# Designing a minibinder against a Caldivirga PadR-like regulator

The target was a PadR-like family transcriptional regulator from Caldivirga.

Target sequence: MLNNWTLTNPLMSNTSNLSGLPGFRRLELSDVILLILSESRMEALRLFMILYLLRNHLGVSYEYPPWYSSDVWNALRKLINNGLVNRYSGDRGITMMAITEEGVSRINGLIKELGDSMVIIGSALIMRVSDLRLRIKEITRTYVNMPLRALASVALSDAAHERYYLGDKSIASKILWEASSIL

Starting binder: MSKEDKEQLKKVKEIFKDKKKELIKTKKGVLELAKKYKLNKEATKELSIVALAFQILEDPKVLDRFLGFDN

Backbone model:
Amino acid sequence: MLNNWTLTNPLMSNTSNLSGLPGFRRLELSDVILLILSESRMEALRLFMILYLLRNHLGVSYEYPPWYSSDVWNALRKLINNGLVNRYSGDRGITMMAITEEGVSRINGLIKELGDSMVIIGSALIMRVSDLRLRIKEITRTYVNMPLRALASVALSDAAHERYYLGDKSIASKILWEASSIL
Amino acid sequence: MSKEDKEQLKKVKEIFKDKKKELIKTKKGVLELAKKYKLNKEATKELSIVALAFQILEDPKVLDRFLGFDN
Repeated sequence: MLNNWTLTNPLMSNTSNLSGLPGFRRLELSDVILLILSESRMEALRLFMILYLLRNHLGVSYEYPPWYSSDVWNALRKLINNGLVNRYSGDRGITMMAITEEGVSRINGLIKELGDSMVIIGSALIMRVSDLRLRIKEITRTYVNMPLRALASVALSDAAHERYYLGDKSIASKILWEASSIL
Repeated sequence: MSKEDKEQLKKVKEIFKDKKKELIKTKKGVLELAKKYKLNKEATKELSIVALAFQILEDPKVLDRFLGFDN
């Protein structure tokens, strides 16, 4: 179900129209990343795991749950190349992501343009900009303050529950479950 | 689960119990454990995916290489 509306191929996305959808503006994955990073700088891995926990709302699929999504990476790379996000080396050489002044200006400009209108996120999530901002603020504050190892355990458990919910009784599902319990 | 799957899971649980921090920390170590414990292809693949968390937490440069940031 979720794979039917993921943002998975940018070369093919330029031919898509919102036919059959309301006339609301679409908020892109890169806009959500900027909203998250406007609340706090963070480890790149933390950003990927926060977005994994939001994946169903964002319509994002992960090739290596919860660690890696090419959709997230491509959005993040564009933000870095356009100077809206910096990467830098933090403590112990961990790659950190931070919004730039240009990134703040871009997202503030977008918010001013949108006002408190309704936006589309992913394939079908429609909400007010104010509600989206509040939800992103709450989720970001929750997971930025969590030790990285604890967040990894939460994300692994979420991934294991998804496989269980889908009826996946494979050894892979069981191994994932065991890993989540020992972090 | 099949009988083989139960046996494979037991082997993975032993790896998690006995060698988690020292042998899962690198890709080479995971493959050596898979060979030593005679893990099948499915168990080896899933162990490698899970071990990535341990590897990134131990060595943040692993994520950089995975993302193409390695310089």

All structures and binding outcomes here were predicted by computer rather than measured.

1. The first candidate carried M1D/A43Y/F66Y. In the starting binder, Met1 lay against target Lys174, Ala43 grazed target Ile171 and Ile175, and Phe66 met target Tyr64 and Tyr68. The replacements were predicted to impair binding severely. No reliable pose emerged, so the cause remained unclear, and the starting design stayed the incumbent.

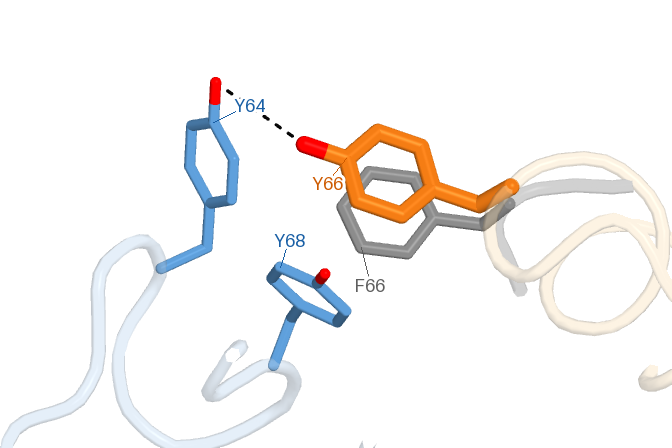
F66Y is shown near target Tyr64 and Tyr68, with the old side chain gray, the new one orange and target residues blue. These views use one predicted model apiece and draw its polar contacts as dashes; the text counts only contacts that most of the models share.

2. Next came K13E/F16W/E42D/V50S. Binder Lys13 had formed a salt bridge with target Glu178, while Phe16 covered target Glu178, Ala179 and Ile182. Binder Glu42 and Val50 touched target Ile171 and Ala179, respectively. This candidate was predicted to destabilize the complex greatly and was dropped. It could not be placed with confidence, leaving charge repulsion at position 13 and lost nonpolar contact at position 50 as conjectures.

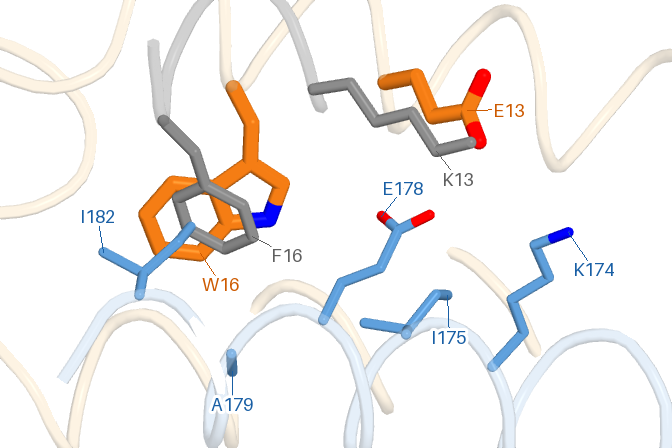
F16W and K13E are shown with target Glu178, Ala179 and Ile182.

3. The single replacement I56L altered a residue in binder helix 3 that rested on target Leu45. It was predicted to improve binding, and the candidate became the incumbent. Leu56 kept that contact and added target Trp67, while binder Glu46 and Ile49 gained packing against target Arg163 and Leu176, respectively. Leucine and isoleucine differ only in branching, so a better fit in these surroundings was the likely reason.

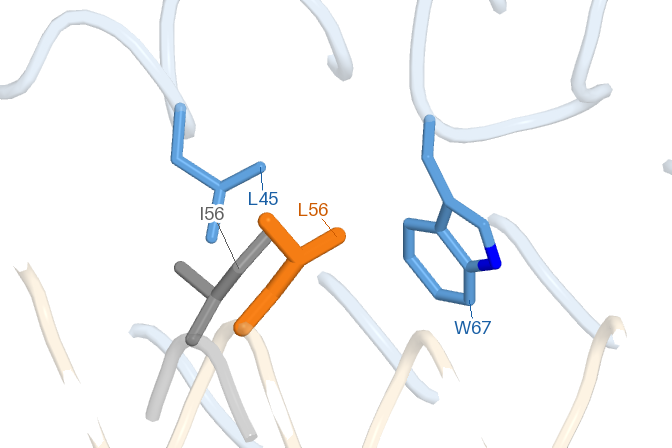
I56L is shown beside target Leu45 and Trp67.

4. V12A/F54L/F69V changed three nonpolar binder residues. Val12 had touched target Ile175, Phe54 target Ile182 and Leu183, and Phe69 target Trp73, Arg87, Thr95 and Met97. Binding was predicted to be heavily impaired, and the incumbent stood. Ala12 kept its partner, but Leu54 lost target Ile182 and Val69 lost target Thr95 and Met97. The smaller side chains probably left parts of the interface unfilled.

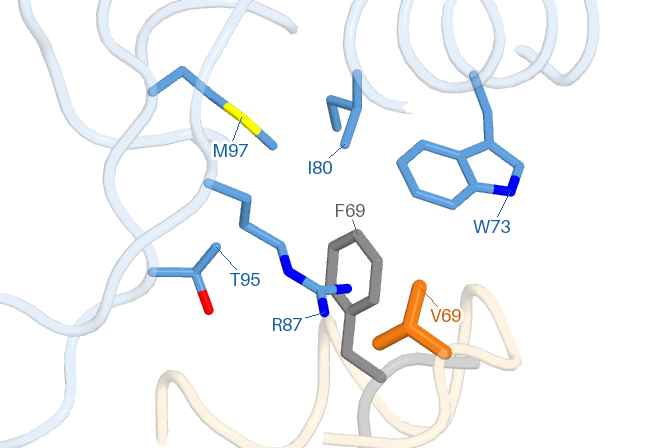
F69V is shown among target Trp73, Arg87, Thr95 and Met97.

5. Before L52F/L63V/F69Y, binder Leu52 contacted target Tyr64 and Trp67, Leu63 contacted target Ala44 and Leu45, and Phe69 occupied the site by target Trp73. The set was predicted to destabilize the complex strongly and was discarded. Phe52 retained only target Trp67, and Val63 merely brushed target Leu45. Tyr69 shifted toward target Ala44, Leu45 and Phe48 and hydrogen-bonded to the backbone of target Trp67, suggesting that this end of the binder had rearranged unfavorably.

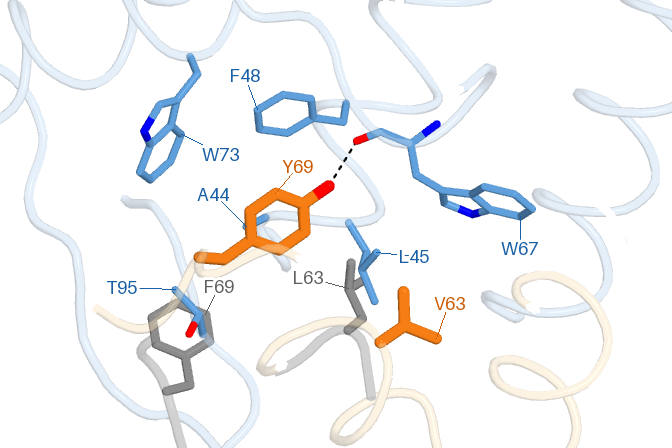
F69Y and L63V are shown near target Ala44, Leu45, Phe48 and Trp67, with the old binder laid onto the new pose.

6. The next candidate combined L9Y/A43I/E46Q/F54V. Binder Leu9 had lain on target Lys174 and Ile175, with Ala43 close by. Glu46 had a salt bridge to target Arg163 and touched target Ala172 and Ile175, while Phe54 met target Ile182 and Leu183. The replacements were predicted to impair binding sharply, leaving the incumbent in place. Without a trustworthy pose, the contacts offered no explanation.

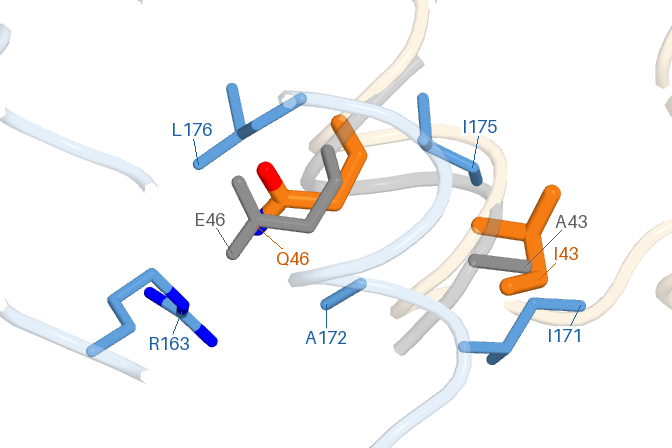
E46Q and A43I are shown with target Arg163, Ile171, Ala172 and Ile175.

7. K45Q removed a charge from a binder helix 3 residue that had no steady partner on the target. Predicted binding was essentially unchanged, and the incumbent was kept. Gln45 also made no lasting contact, which suggested that this charge mattered little.

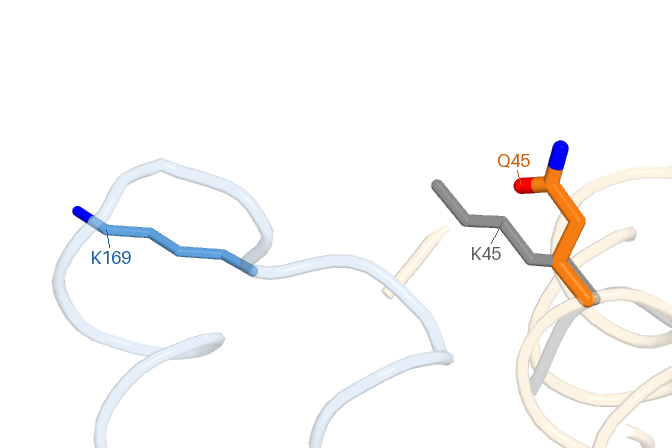
K45Q is shown with target Lys169.

8. K20F/I49N/L56I included a return to isoleucine at position 56. Binder Lys20 had hydrogen-bonded to the backbone of target Ile182. Ile49 touched target Trp67 and Leu176, with a backbone hydrogen bond to the former, and Leu56 touched target Leu45 and Trp67. The complex was predicted to be about as stable as before, so nothing was carried forward. Phe20 and Asn49 made only glancing contacts, but Ile56 kept both partners, so reaching target Trp67 did not require leucine. New contacts from binder Phe54 and Leu57 may have offset the losses.

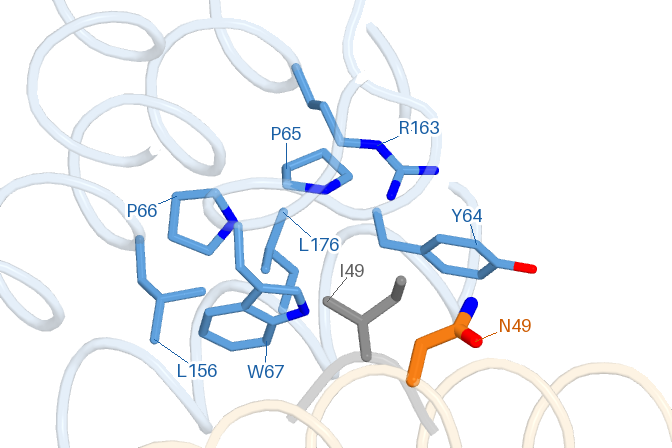
I49N is shown near target Tyr64, Trp67 and Leu176.

9. In D5H/L9V/A53R, the outgoing Asp5 had touched target Ile171, Leu9 target Lys174 and Ile175, and Ala53 target Trp67 and Leu183. A large destabilization was predicted, and the candidate was set aside. His5 moved to target Lys169 and Ser170, Val9 lost target Ile175, and binder Lys13 lost its salt bridge. Arg53 hydrogen-bonded to the backbone of target Pro65, but placing a charge in this largely nonpolar region may have been costly.

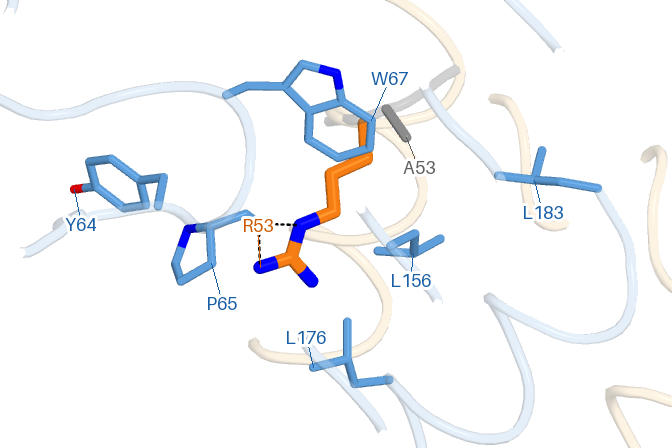
A53R is shown with target Pro65, Trp67 and Leu183.

10. V50T/P60D/L67M followed. Binder Val50 had sat against target Ala179, Pro60 against target Gly93 and Ile94, and Leu67 against target Phe48 and Trp73. The trio was predicted to impair binding greatly and was not retained. Locally, Thr50 added target Leu176, Asp60 hydrogen-bonded to the backbone of target Thr95, and Met67 added target Tyr68. These gains did not explain the result, though contacts lost by binder Asp5, Lys13 and Glu46 hinted at a wider shift.

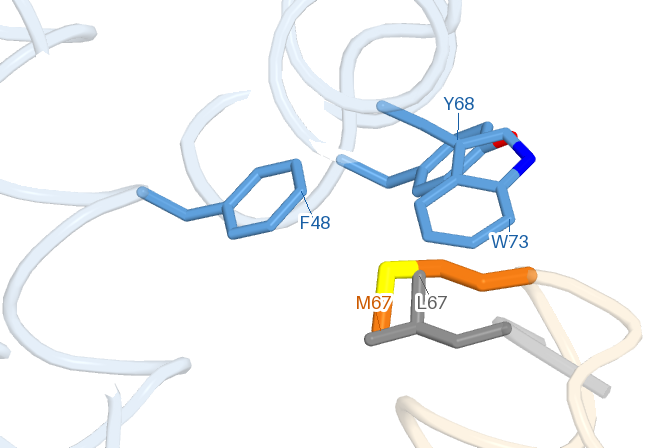
L67M is shown beside target Phe48, Tyr68 and Trp73.

11. L9F/A53L/L63F spanned binder helices 1, 3 and 4. Leu9 had contacted target Lys174 and Ile175, Ala53 target Trp67 and Leu183, and Leu63 target Ala44 and Leu45. Predicted to stabilize the complex, this candidate became the incumbent. Phe9 added target Ile171 and Glu178, Leu53 met target Pro66, Trp67 and Leu156, and Phe63 added target Phe48 and Trp67. Fuller nonpolar packing apparently outweighed losses elsewhere, including the salt bridge from binder Lys13.

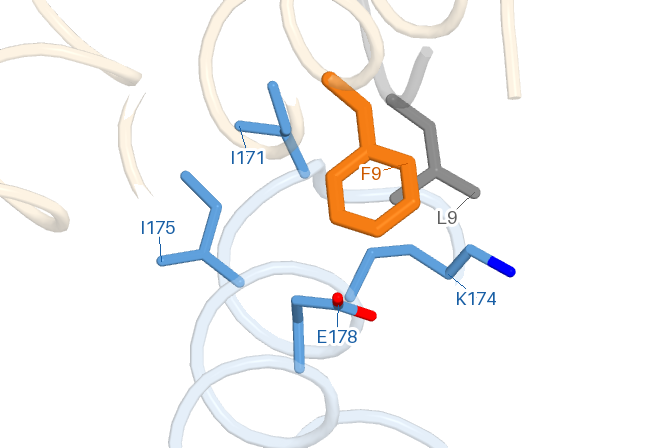
L9F is shown against target Ile171, Lys174, Ile175 and Glu178.

12. Then came L52Y/L53V/L67K. Binder Leu52 and Leu53 both touched target Trp67, Leu53 also reached target Pro66 and Leu156, and Leu67 lay on target Tyr68 and Trp73. The replacements were predicted to destabilize the complex severely, and the incumbent held. Tyr52 kept its partner, but Val53 lost target Pro66, Lys67 lost target Trp73, and binder Ile49 lost its backbone hydrogen bond. Less bulk at position 53 and a charge among aromatic rings at position 67 were plausible causes.

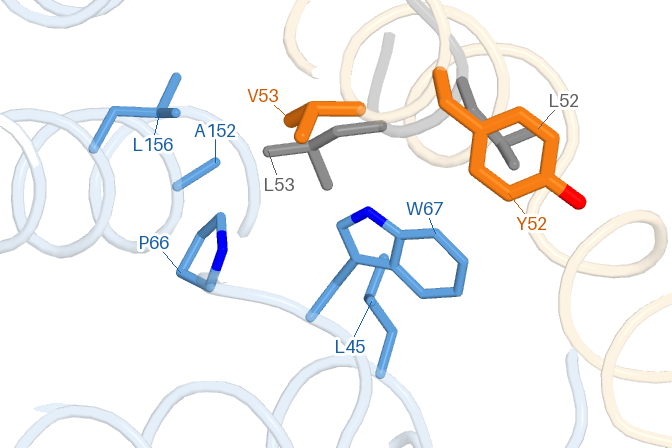
L53V and L52Y are shown near target Pro66, Trp67 and Leu156.

13. K28E/L52K/F69W replaced binder Lys28, which had no steady target contact, Leu52, which touched target Trp67, and Phe69, which met target Trp73, Arg87, Thr95 and Met97. Binding was predicted to improve, and all three replacements passed into the incumbent. Lys52 still lay against target Trp67, while Trp69 kept its predecessor's partners and added target Ile80. The larger ring probably filled this site better, although its effect was not isolated.

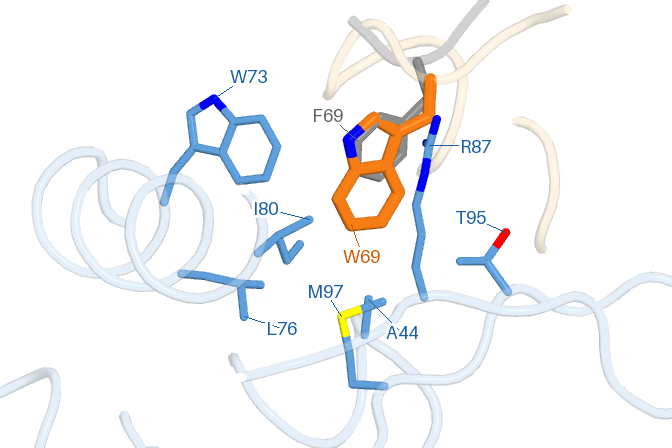
F69W is shown among target Trp73, Ile80, Arg87, Thr95 and Met97.

14. Of the binder residues changed by K21E/I24V/G29A/E46V, only Glu46 had steady contacts: a salt bridge to target Arg163 and packing against target Ala172, Ile175 and Leu176. The candidate was predicted to stabilize the complex and took over as incumbent. Val46 gave up the salt bridge but kept the nonpolar partners, and binder Leu53 gained target Ala152. Valine may have suited this hydrophobic patch better, though the other replacements, still off the interface, could have helped through the binder's fold.

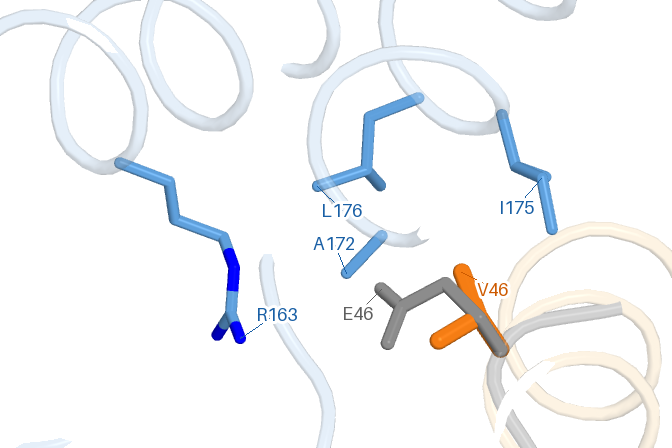
E46V is shown with target Arg163, Ala172, Ile175 and Leu176.

15. F9L restored leucine where binder Phe9 had contacted target Ile171, Lys174, Ile175 and Glu178. This reversal was predicted to impair binding, so Phe9 stayed. Leu9 only skimmed target Lys174, and binder Asp5 and Glu42 lost target Ile171. New polar contacts from binder Asp5 and Gln8 to target Lys174 apparently failed to compensate. As a lone replacement, it gave direct support for phenylalanine, whose broad ring probably helped seat helix 1.

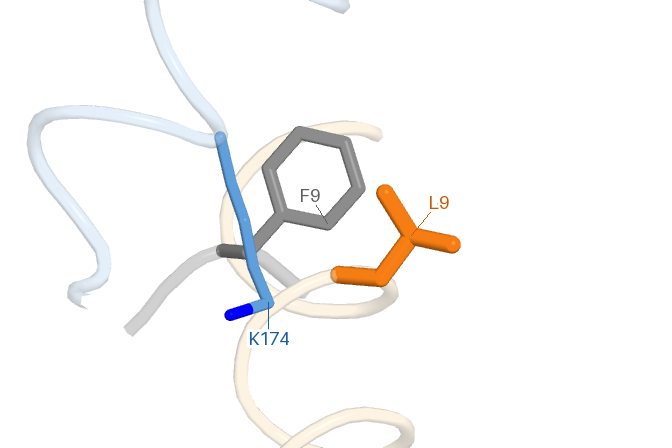
F9L is shown near target Lys174, with the old binder laid onto the new pose.

The best design overall was candidate 14, which was predicted to bind far better than the start. It carried L9F/K21E/I24V/K28E/G29A/E46V/L52K/A53L/I56L/L63F/F69W.

Final binder: MSKEDKEQFKKVKEIFKDKKEELVKTKEAVLELAKKYKLNKEATKVLSIVAKLFQLLEDPKVFDRFLGWDN

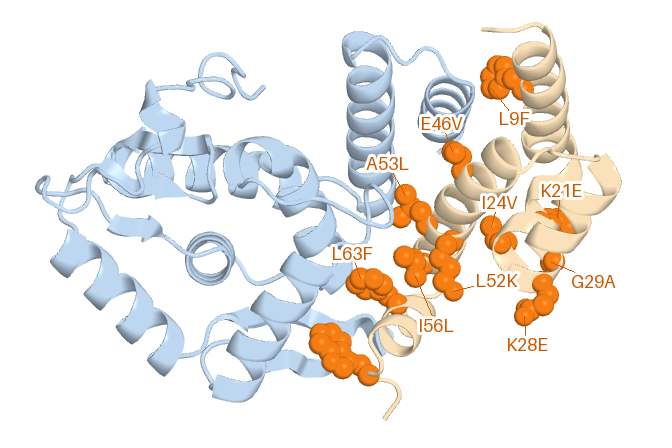
The whole final complex is shown with the target pale blue, the binder pale orange and side chains that differ from the start as orange spheres.

The predictions favored well-fitted nonpolar side chains across three parts of this target. Along the target stretch from Ile171 to Leu183, the interface rested on binder Phe9, Val12, Phe16, Val46, Val50 and Phe54. Around target Leu45 and Trp67, the favored binder residues were Leu53, Leu56 and Phe63. Near target Trp73, they were a nonpolar Leu67 and a large aromatic Trp69. Only Phe9 and Leu56 were supported by single replacements.

Salt bridges from binder positions 13 and 46 appeared dispensable, and position 52 tolerated lysine. The predictions disfavored combinations that shrank the side chains at binder positions 54, 63 or 69, or put charges at 53, 60 or 67, even when new hydrogen bonds formed.